Review of minibinder designs against bacterial transaldolase

A phenylalanine on a loop of bacterial transaldolase was the most distinctive residue of this site, touched by two helices of the 77-residue starting minibinder. Beside it lay a partly hydrophobic surface edged with lysines and, farther along, a pocket lined with charged residues.

Target sequence: MRNLNVQVFADGADIEEMKKAYQNKEVDGFTTNPSLMKKAGVTDYKTFAEEVVKAIPDASISFEVFADDMETMSKEAEILKQYGENVFVKIPVVNTKGESMIPLIKQLSSNNVKVNITAVYTIEQVKEIVEAIKPGVESYVSVFAGRIADTGVDPLPLMKEAEKVCHSKDGVKLLWASCRELFNVVQADEIGVDIITCPKDVVAKVPNIGRDVNELSVDTVEGFAKDIKASGLSIL

Starting binder sequence: QTLAEQLAEQGYTPDQILINMQFRAYNAAPDDGLDSDDDGDDADGDDNGDAGNPNSLRARHRRAATAAADEFLRLLQ

In silico complex, binder last:
Amino acid sequence: MRNLNVQVFADGADIEEMKKAYQNKEVDGFTTNPSLMKKAGVTDYKTFAEEVVKAIPDASISFEVFADDMETMSKEAEILKQYGENVFVKIPVVNTKGESMIPLIKQLSSNNVKVNITAVYTIEQVKEIVEAIKPGVESYVSVFAGRIADTGVDPLPLMKEAEKVCHSKDGVKLLWASCRELFNVVQADEIGVDIITCPKDVVAKVPNIGRDVNELSVDTVEGFAKDIKASGLSIL
Amino acid sequence: QTLAEQLAEQGYTPDQILINMQFRAYNAAPDDGLDSDDDGDDADGDDNGDAGNPNSLRARHRRAATAAADEFLRLLQ
Repeated sequence: MRNLNVQVFADGADIEEMKKAYQNKEVDGFTTNPSLMKKAGVTDYKTFAEEVVKAIPDASISFEVFADDMETMSKEAEILKQYGENVFVKIPVVNTKGESMIPLIKQLSSNNVKVNITAVYTIEQVKEIVEAIKPGVESYVSVFAGRIADTGVDPLPLMKEAEKVCHSKDGVKLLWASCRELFNVVQADEIGVDIITCPKDVVAKVPNIGRDVNELSVDTVEGFAKDIKASGLSIL
Repeated sequence: QTLAEQLAEQGYTPDQILINMQFRAYNAAPDDGLDSDDDGDDADGDDNGDAGNPNSLRARHRRAATAAADEFLRLLQ
């Protein structure tokens, strides 16, 4: 965190964990989705959204649309943005039928709605999104770098090109999604990615950036010794 | 008493009712009876990696939310 230009976001919907991370200045913002909210035990959307924005009034928060058609997504976007000025409306680049959401993105951006365009995998998608965004409207392009890597493809060449495309338009930020490990934070920072969103276990590791690796052998063996002692195992 | 009626009695606006009905429908959509294998449960929390797959859990959940929105909006006309 100390020498990072990249902003680190937490990806989660547990309100007590979000409050703690915000209060302790562990992250610069938050991304959520309906599935994370379900897993966190959220039963009422209005109550959740109001509590989150009240607790986190000045850091970025992304809320995702639910519908699969542009007309309904548009209504949802207008409702979600009203929860706070720090709210970004999360919209997939395509719907579940593969239909492009670019017309909706253009409409929302033209109305100064801050969007977070999610499920982005290709440079062609990045270019289309950036073309659709009105200059000066703060917007995120969330490329699923970790899911690209899960196919055995190196995501770095795409992320480097995406950085150039996003930064060609005022207000557009590149977001690294699907963070798999702490090293992704370092990679994102080196490329000039604006934001990386991370699970809580990776966020907890961010202070480890820059730790002296010469200490790790002893630390590791000390951990093994504690595990052996706690297990009660002995050869002798 | 319907969820929309319950929320209206609590003072929720039509917009708030719409979003809550969609959220409820999203969460209630069936998982198709298969065991959960949350191998893809990651920090992005976004199953949209199956974008364009009409049989994905995300696609089924989004269709349920869309249907709930369509029904509610029709009743408001």

Every structure and change in binding described here was predicted, not measured.

That phenylalanine, target F66, met I19, Q22, F23 and Y26 from the binder's second helix and R62 and A65 from its third. Between those helices, an aspartate-rich binder loop reached into the pocket around target D11, F144 and R147.

Evaluation of D to A at binder position 47 placed it level with the starting design in predicted binding. This loop aspartate had only grazed target R147, and alanine made no lasting contact. Salt bridges from binder D41 to target K39 and from binder D42 to target R147 also disappeared, which suggested that they contributed little. The substitution was not kept.

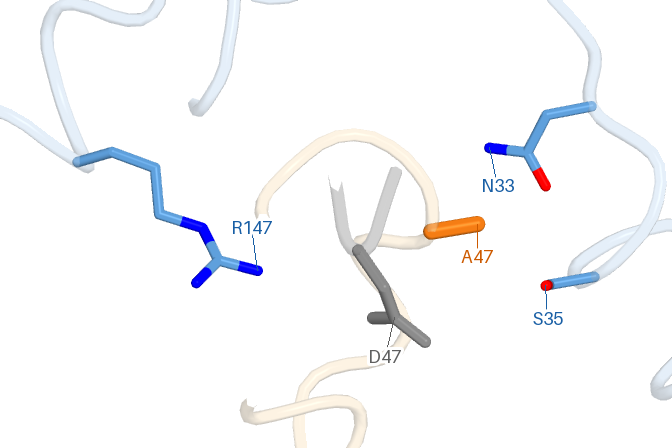
D to A at position 47, with the old side chain gray, the new one orange, and target N33, S35 and R147 blue. In every panel, a dashed line is a polar contact in that particular model; the description keeps to bonds found in a majority of the models.

Modeling suggested that N to Y at position 27, together with D to M at position 46, loosened binding relative to the start. In the second helix, N27 had rested against target K38 and hydrogen-bonded to it through the backbone. In the loop, D46 had touched target F144 and R147 while lying near the like charge of E64. The new design could not be placed reliably, so neither substitution could be singled out, and both were dropped.

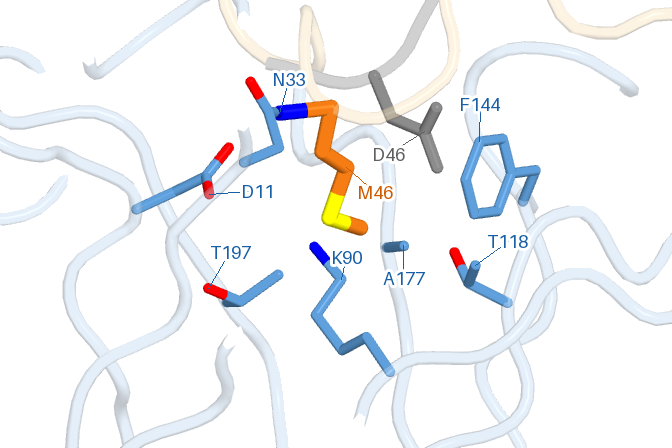
D to M at position 46, with target residues including D11, N33, K90 and F144.

With A to L at position 43, predicted binding held about steady. The loop alanine had lain against target C198 and P199, whereas leucine only brushed D11, K39 and P199. The larger side chain apparently found no snug hydrophobic seat, and the starting design remained the best so far.

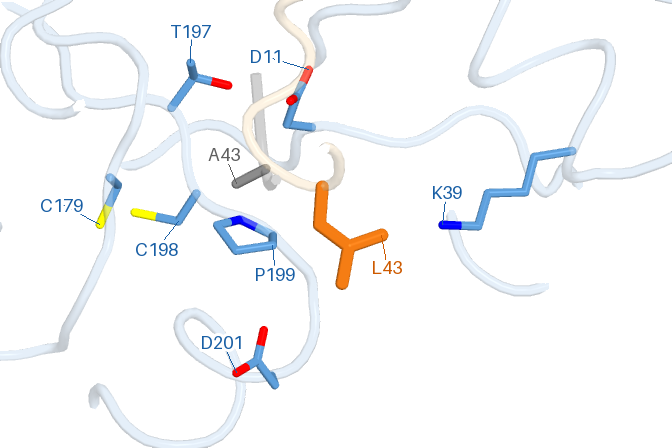
A to L at position 43, with target residues including D11, K39, C198 and P199.

The prediction for L to F at position 18 put it above the starting design. On the second helix, leucine had scarcely reached target I79, while phenylalanine packed against both I79 and K75. The broad ring plausibly covered more of the isoleucine and of the lysine's hydrocarbon stem. The binder also shifted: among other changes, its D44 gained a salt bridge to target R180 and its L73 left target K75. F18 was carried forward.

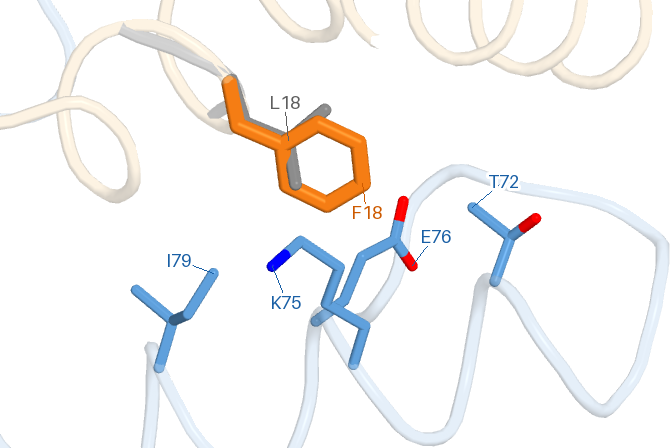
L to F at position 18, with target T72, K75, E76 and I79.

Modeling indicated that Q to K at position 22 greatly weakened binding compared with the best design so far. From the second helix, glutamine had packed against target F66 and E76 and hydrogen-bonded to E76. A lysine might have been expected to pair with that glutamate, but no dependable pose emerged. The neutral amide may have fitted beside the aromatic ring in a way that a charged group could not. Q22 stayed.

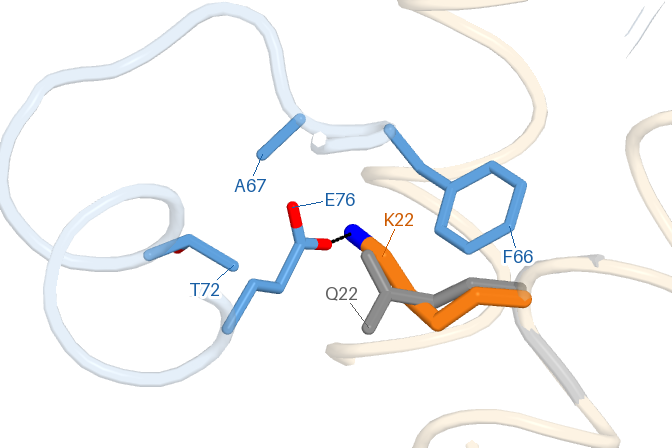
Q to K at position 22, with target F66, A67, T72 and E76.

For Y to R at position 12 combined with A to L at position 65, the computed consequence was much poorer binding. Y12, in a binder loop, had hydrogen-bonded to target D44 and leaned on D44 and K46, while A65 had sat against target F66. Loss of the tyrosine's packing or crowding by leucine could each have been responsible, but there was no trustworthy structure to distinguish them. Neither was retained.

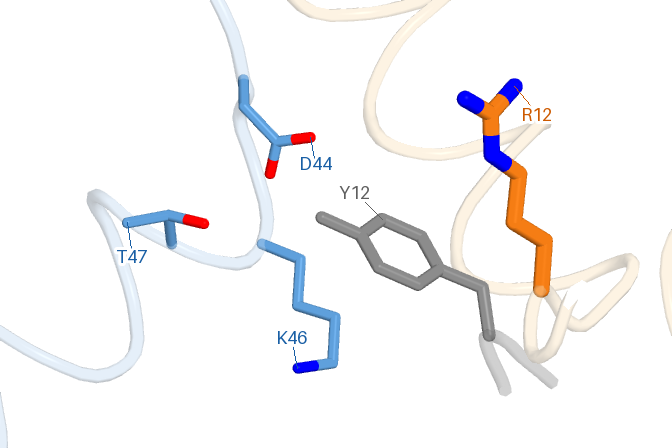
Y to R at position 12, laid onto the earlier design's pose, with target D44, K46 and T47.

A design with F to I at position 18 and A to Y at position 43 ranked far below the best design so far in predicted binding. It removed the ring that had covered target K75 and I79, and added bulk at a loop position that by then had no stable contact. Losing the ring was a plausible cause, although the paired substitutions and an uncertain pose left that open. The design was set aside.

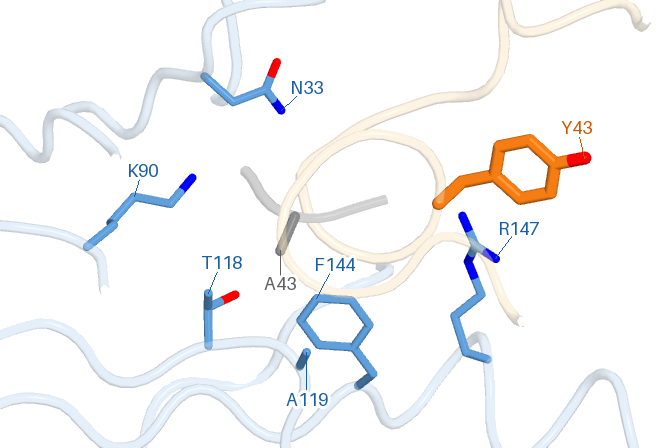
A to Y at position 43, laid onto the earlier design's pose, with target residues including N33, F144 and R147.

The modeled complex suggested that G to Y at position 40 left binding essentially unchanged. Neither residue engaged the target consistently from this loop position, so the added ring seemed to have nothing to grip. Binder D44 lost its salt bridge to target R180 at no evident cost. Glycine was kept.

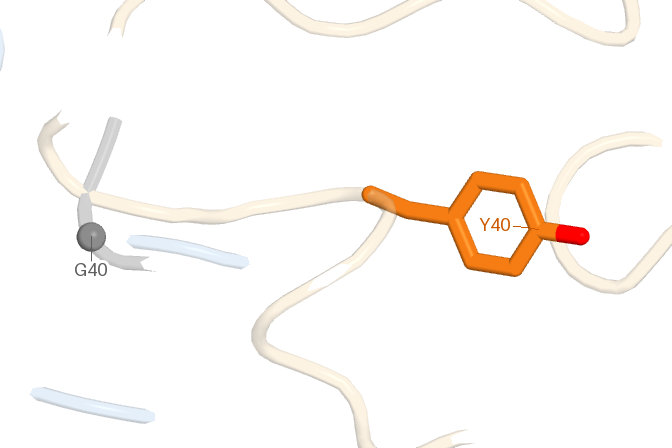
G to Y at position 40, with the old binder laid onto the new pose and no target residue close enough to draw.

With A to V at position 29, predicted binding improved. In the loop just past the second helix, alanine had made only glancing contact with target K38, whereas valine hydrogen-bonded to it through the backbone. Binder H61 also gained a hydrogen bond to K38, binder N27 traded its bond with K38 for one to the backbone of target V42, and binder Y26 left target F66 and met S35. Valine probably acted by settling the local backbone more than by packing. V29 was carried forward.

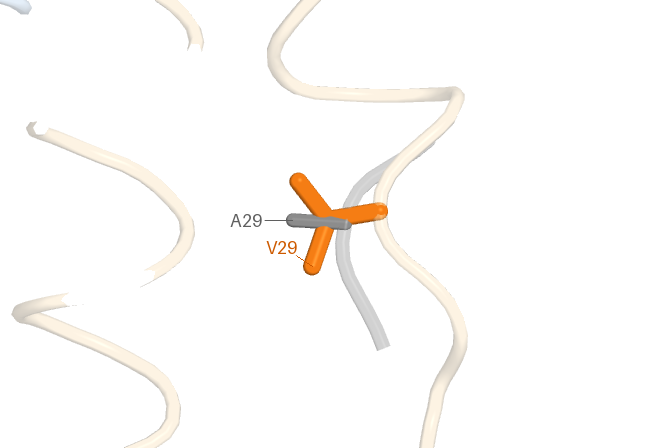
A to V at position 29, with no target residue close enough to draw.

Evaluation of Q to N at position 22 placed its predicted binding below that of the best design so far. Asparagine still touched target F66 and hydrogen-bonded to E76, but, being one methylene shorter, no longer packed against E76. The recently gained contacts with target S35, V42 and, from binder H61, K38 were lost, although others formed. Taken with the lysine result, this implied that both the amide and its reach mattered. Glutamine was retained.

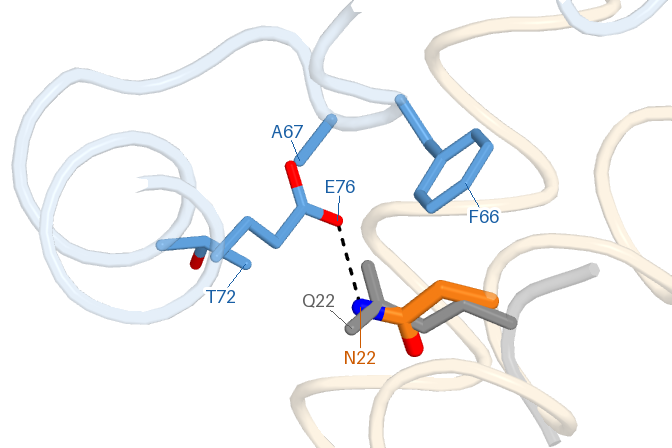
Q to N at position 22, with target F66, A67, T72 and E76.

According to the model, D to S at position 46 made no appreciable difference to binding. The loop aspartate had only skimmed target R147 in the best design so far. Serine formed a backbone hydrogen bond to that arginine, and binder D42 came against target F144, but these additions brought no evident benefit. The substitution was not adopted.

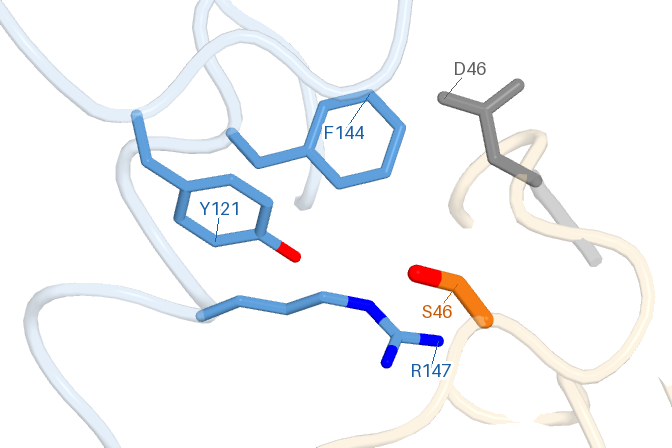
D to S at position 46, with the old binder laid onto the new pose and target Y121, F144 and R147 drawn.

For N to Y at position 48, computed binding held level. The loop asparagine had lacked a steady partner, while tyrosine hydrogen-bonded to target E64 and lay against A119 and F144. Binder D44 gained pocket contacts too. The contacts did not explain why this fuller interface fared no better, and N48 stayed.

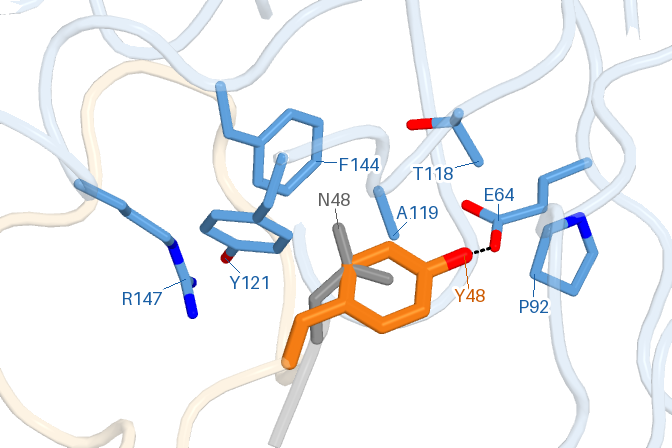
N to Y at position 48, with target residues including E64, A119 and F144.

The prediction for F to W at position 23 with A to I at position 43 put the pair about even with the best design so far. On the second helix, F23 had nestled among target M37, V42, T43, Y45 and F66. Tryptophan kept most of these, reached P34, K38 and D44, and hydrogen-bonded to the backbone of V42, while isoleucine in the loop met target D11 and N33. Binder I19, Y26 and N27 each lost a contact, so the larger ring may have gained ground at its neighbors' expense. Neither substitution was kept.

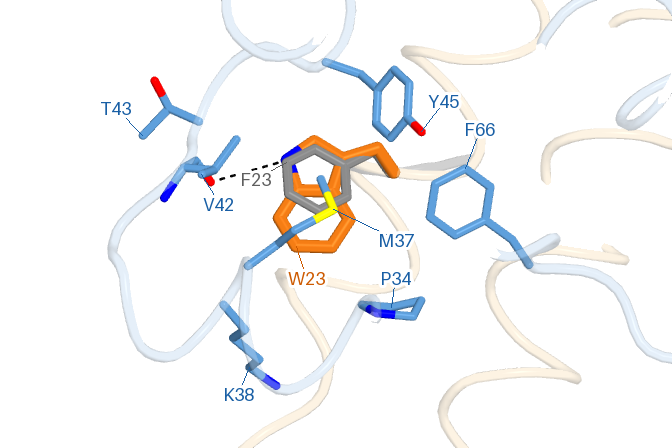
F to W at position 23, with target residues including M37, V42, Y45 and F66.

The modeled complex suggested that N to Q at position 20, together with L to F at position 73, tightened binding. On the second helix, asparagine had touched target Y45 and hydrogen-bonded to its backbone. The longer glutamine bonded to the backbones of both T43 and Y45 and rested on target D44. On the third helix, L73 had by then returned to target K75, and phenylalanine kept that contact. Binder F18 additionally reached target T72. The extra hydrogen bond was an attractive explanation, but neither substitution was tried alone. Both were carried forward.

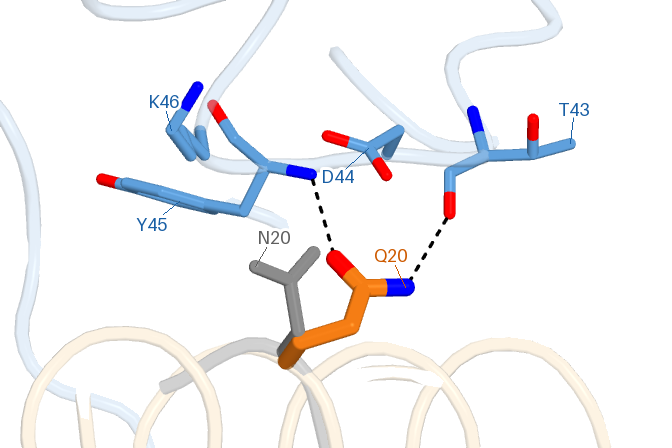
N to Q at position 20, with target T43, D44, Y45 and K46.

With D to R at position 46, predicted binding stayed about the same. In the best design so far, this loop aspartate had lain against target F144 and near the like-charged E64. Arginine formed no salt bridge to E64, nor any persistent contact. The pose shifted, bringing binder D41 against target F144 and close to target D11, so one repulsion may simply have replaced another. The substitution was not kept.

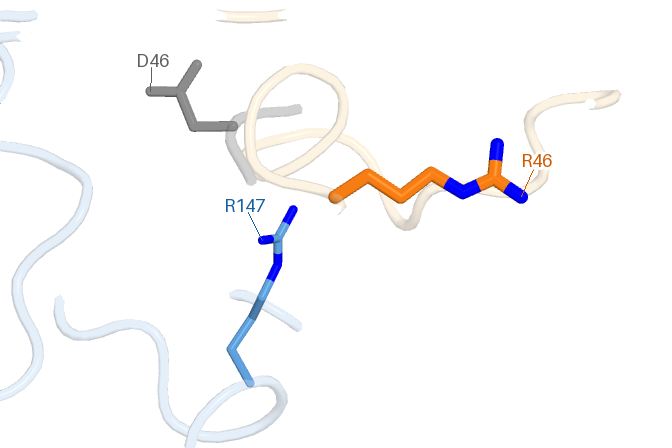
D to R at position 46, with the old binder laid onto the new pose and target R147 drawn.

The best design overall combined L to F at position 18, N to Q at position 20, A to V at position 29 and L to F at position 73. It was predicted to bind far better than the start, and its interface was modeled with confidence.

Final binder sequence: QTLAEQLAEQGYTPDQIFIQMQFRAYNAVPDDGLDSDDDGDDADGDDNGDAGNPNSLRARHRRAATAAADEFFRLLQ

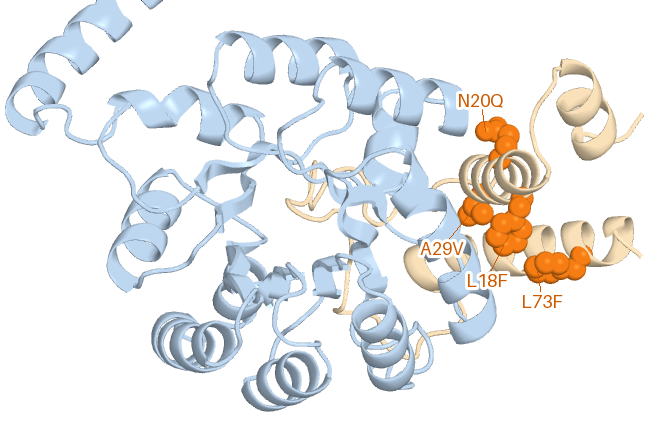
The whole final complex, with the target pale blue, the binder pale orange and the side chains that differ from the start as orange spheres.

The predictions favored an interface carried by the binder's second helix. It did best with an aromatic ring at position 18 over target K75 and I79, and a glutamine at 22 against target F66 and E76, while hydrophobic residues at 19 and 23 covered target Y45 and F66. Valine at 29 was preferred near target K38, and glutamine at 20 and phenylalanine at 73 were favored as a pair. Binder Y12 on target D44 and K46, R62 paired with target E64, and the small A65 on target F66 completed the modeled interface, though none was varied alone.

The predictions argued against lysine or a shorter amide at position 22, and against the paired substitutions tried at 12 and 65, 18 and 43, and 27 and 46. Substitutions confined to positions 40 through 48 of the acidic loop rearranged contacts without improving predicted binding, so added contacts in the charged pocket were a poor guide to a better design.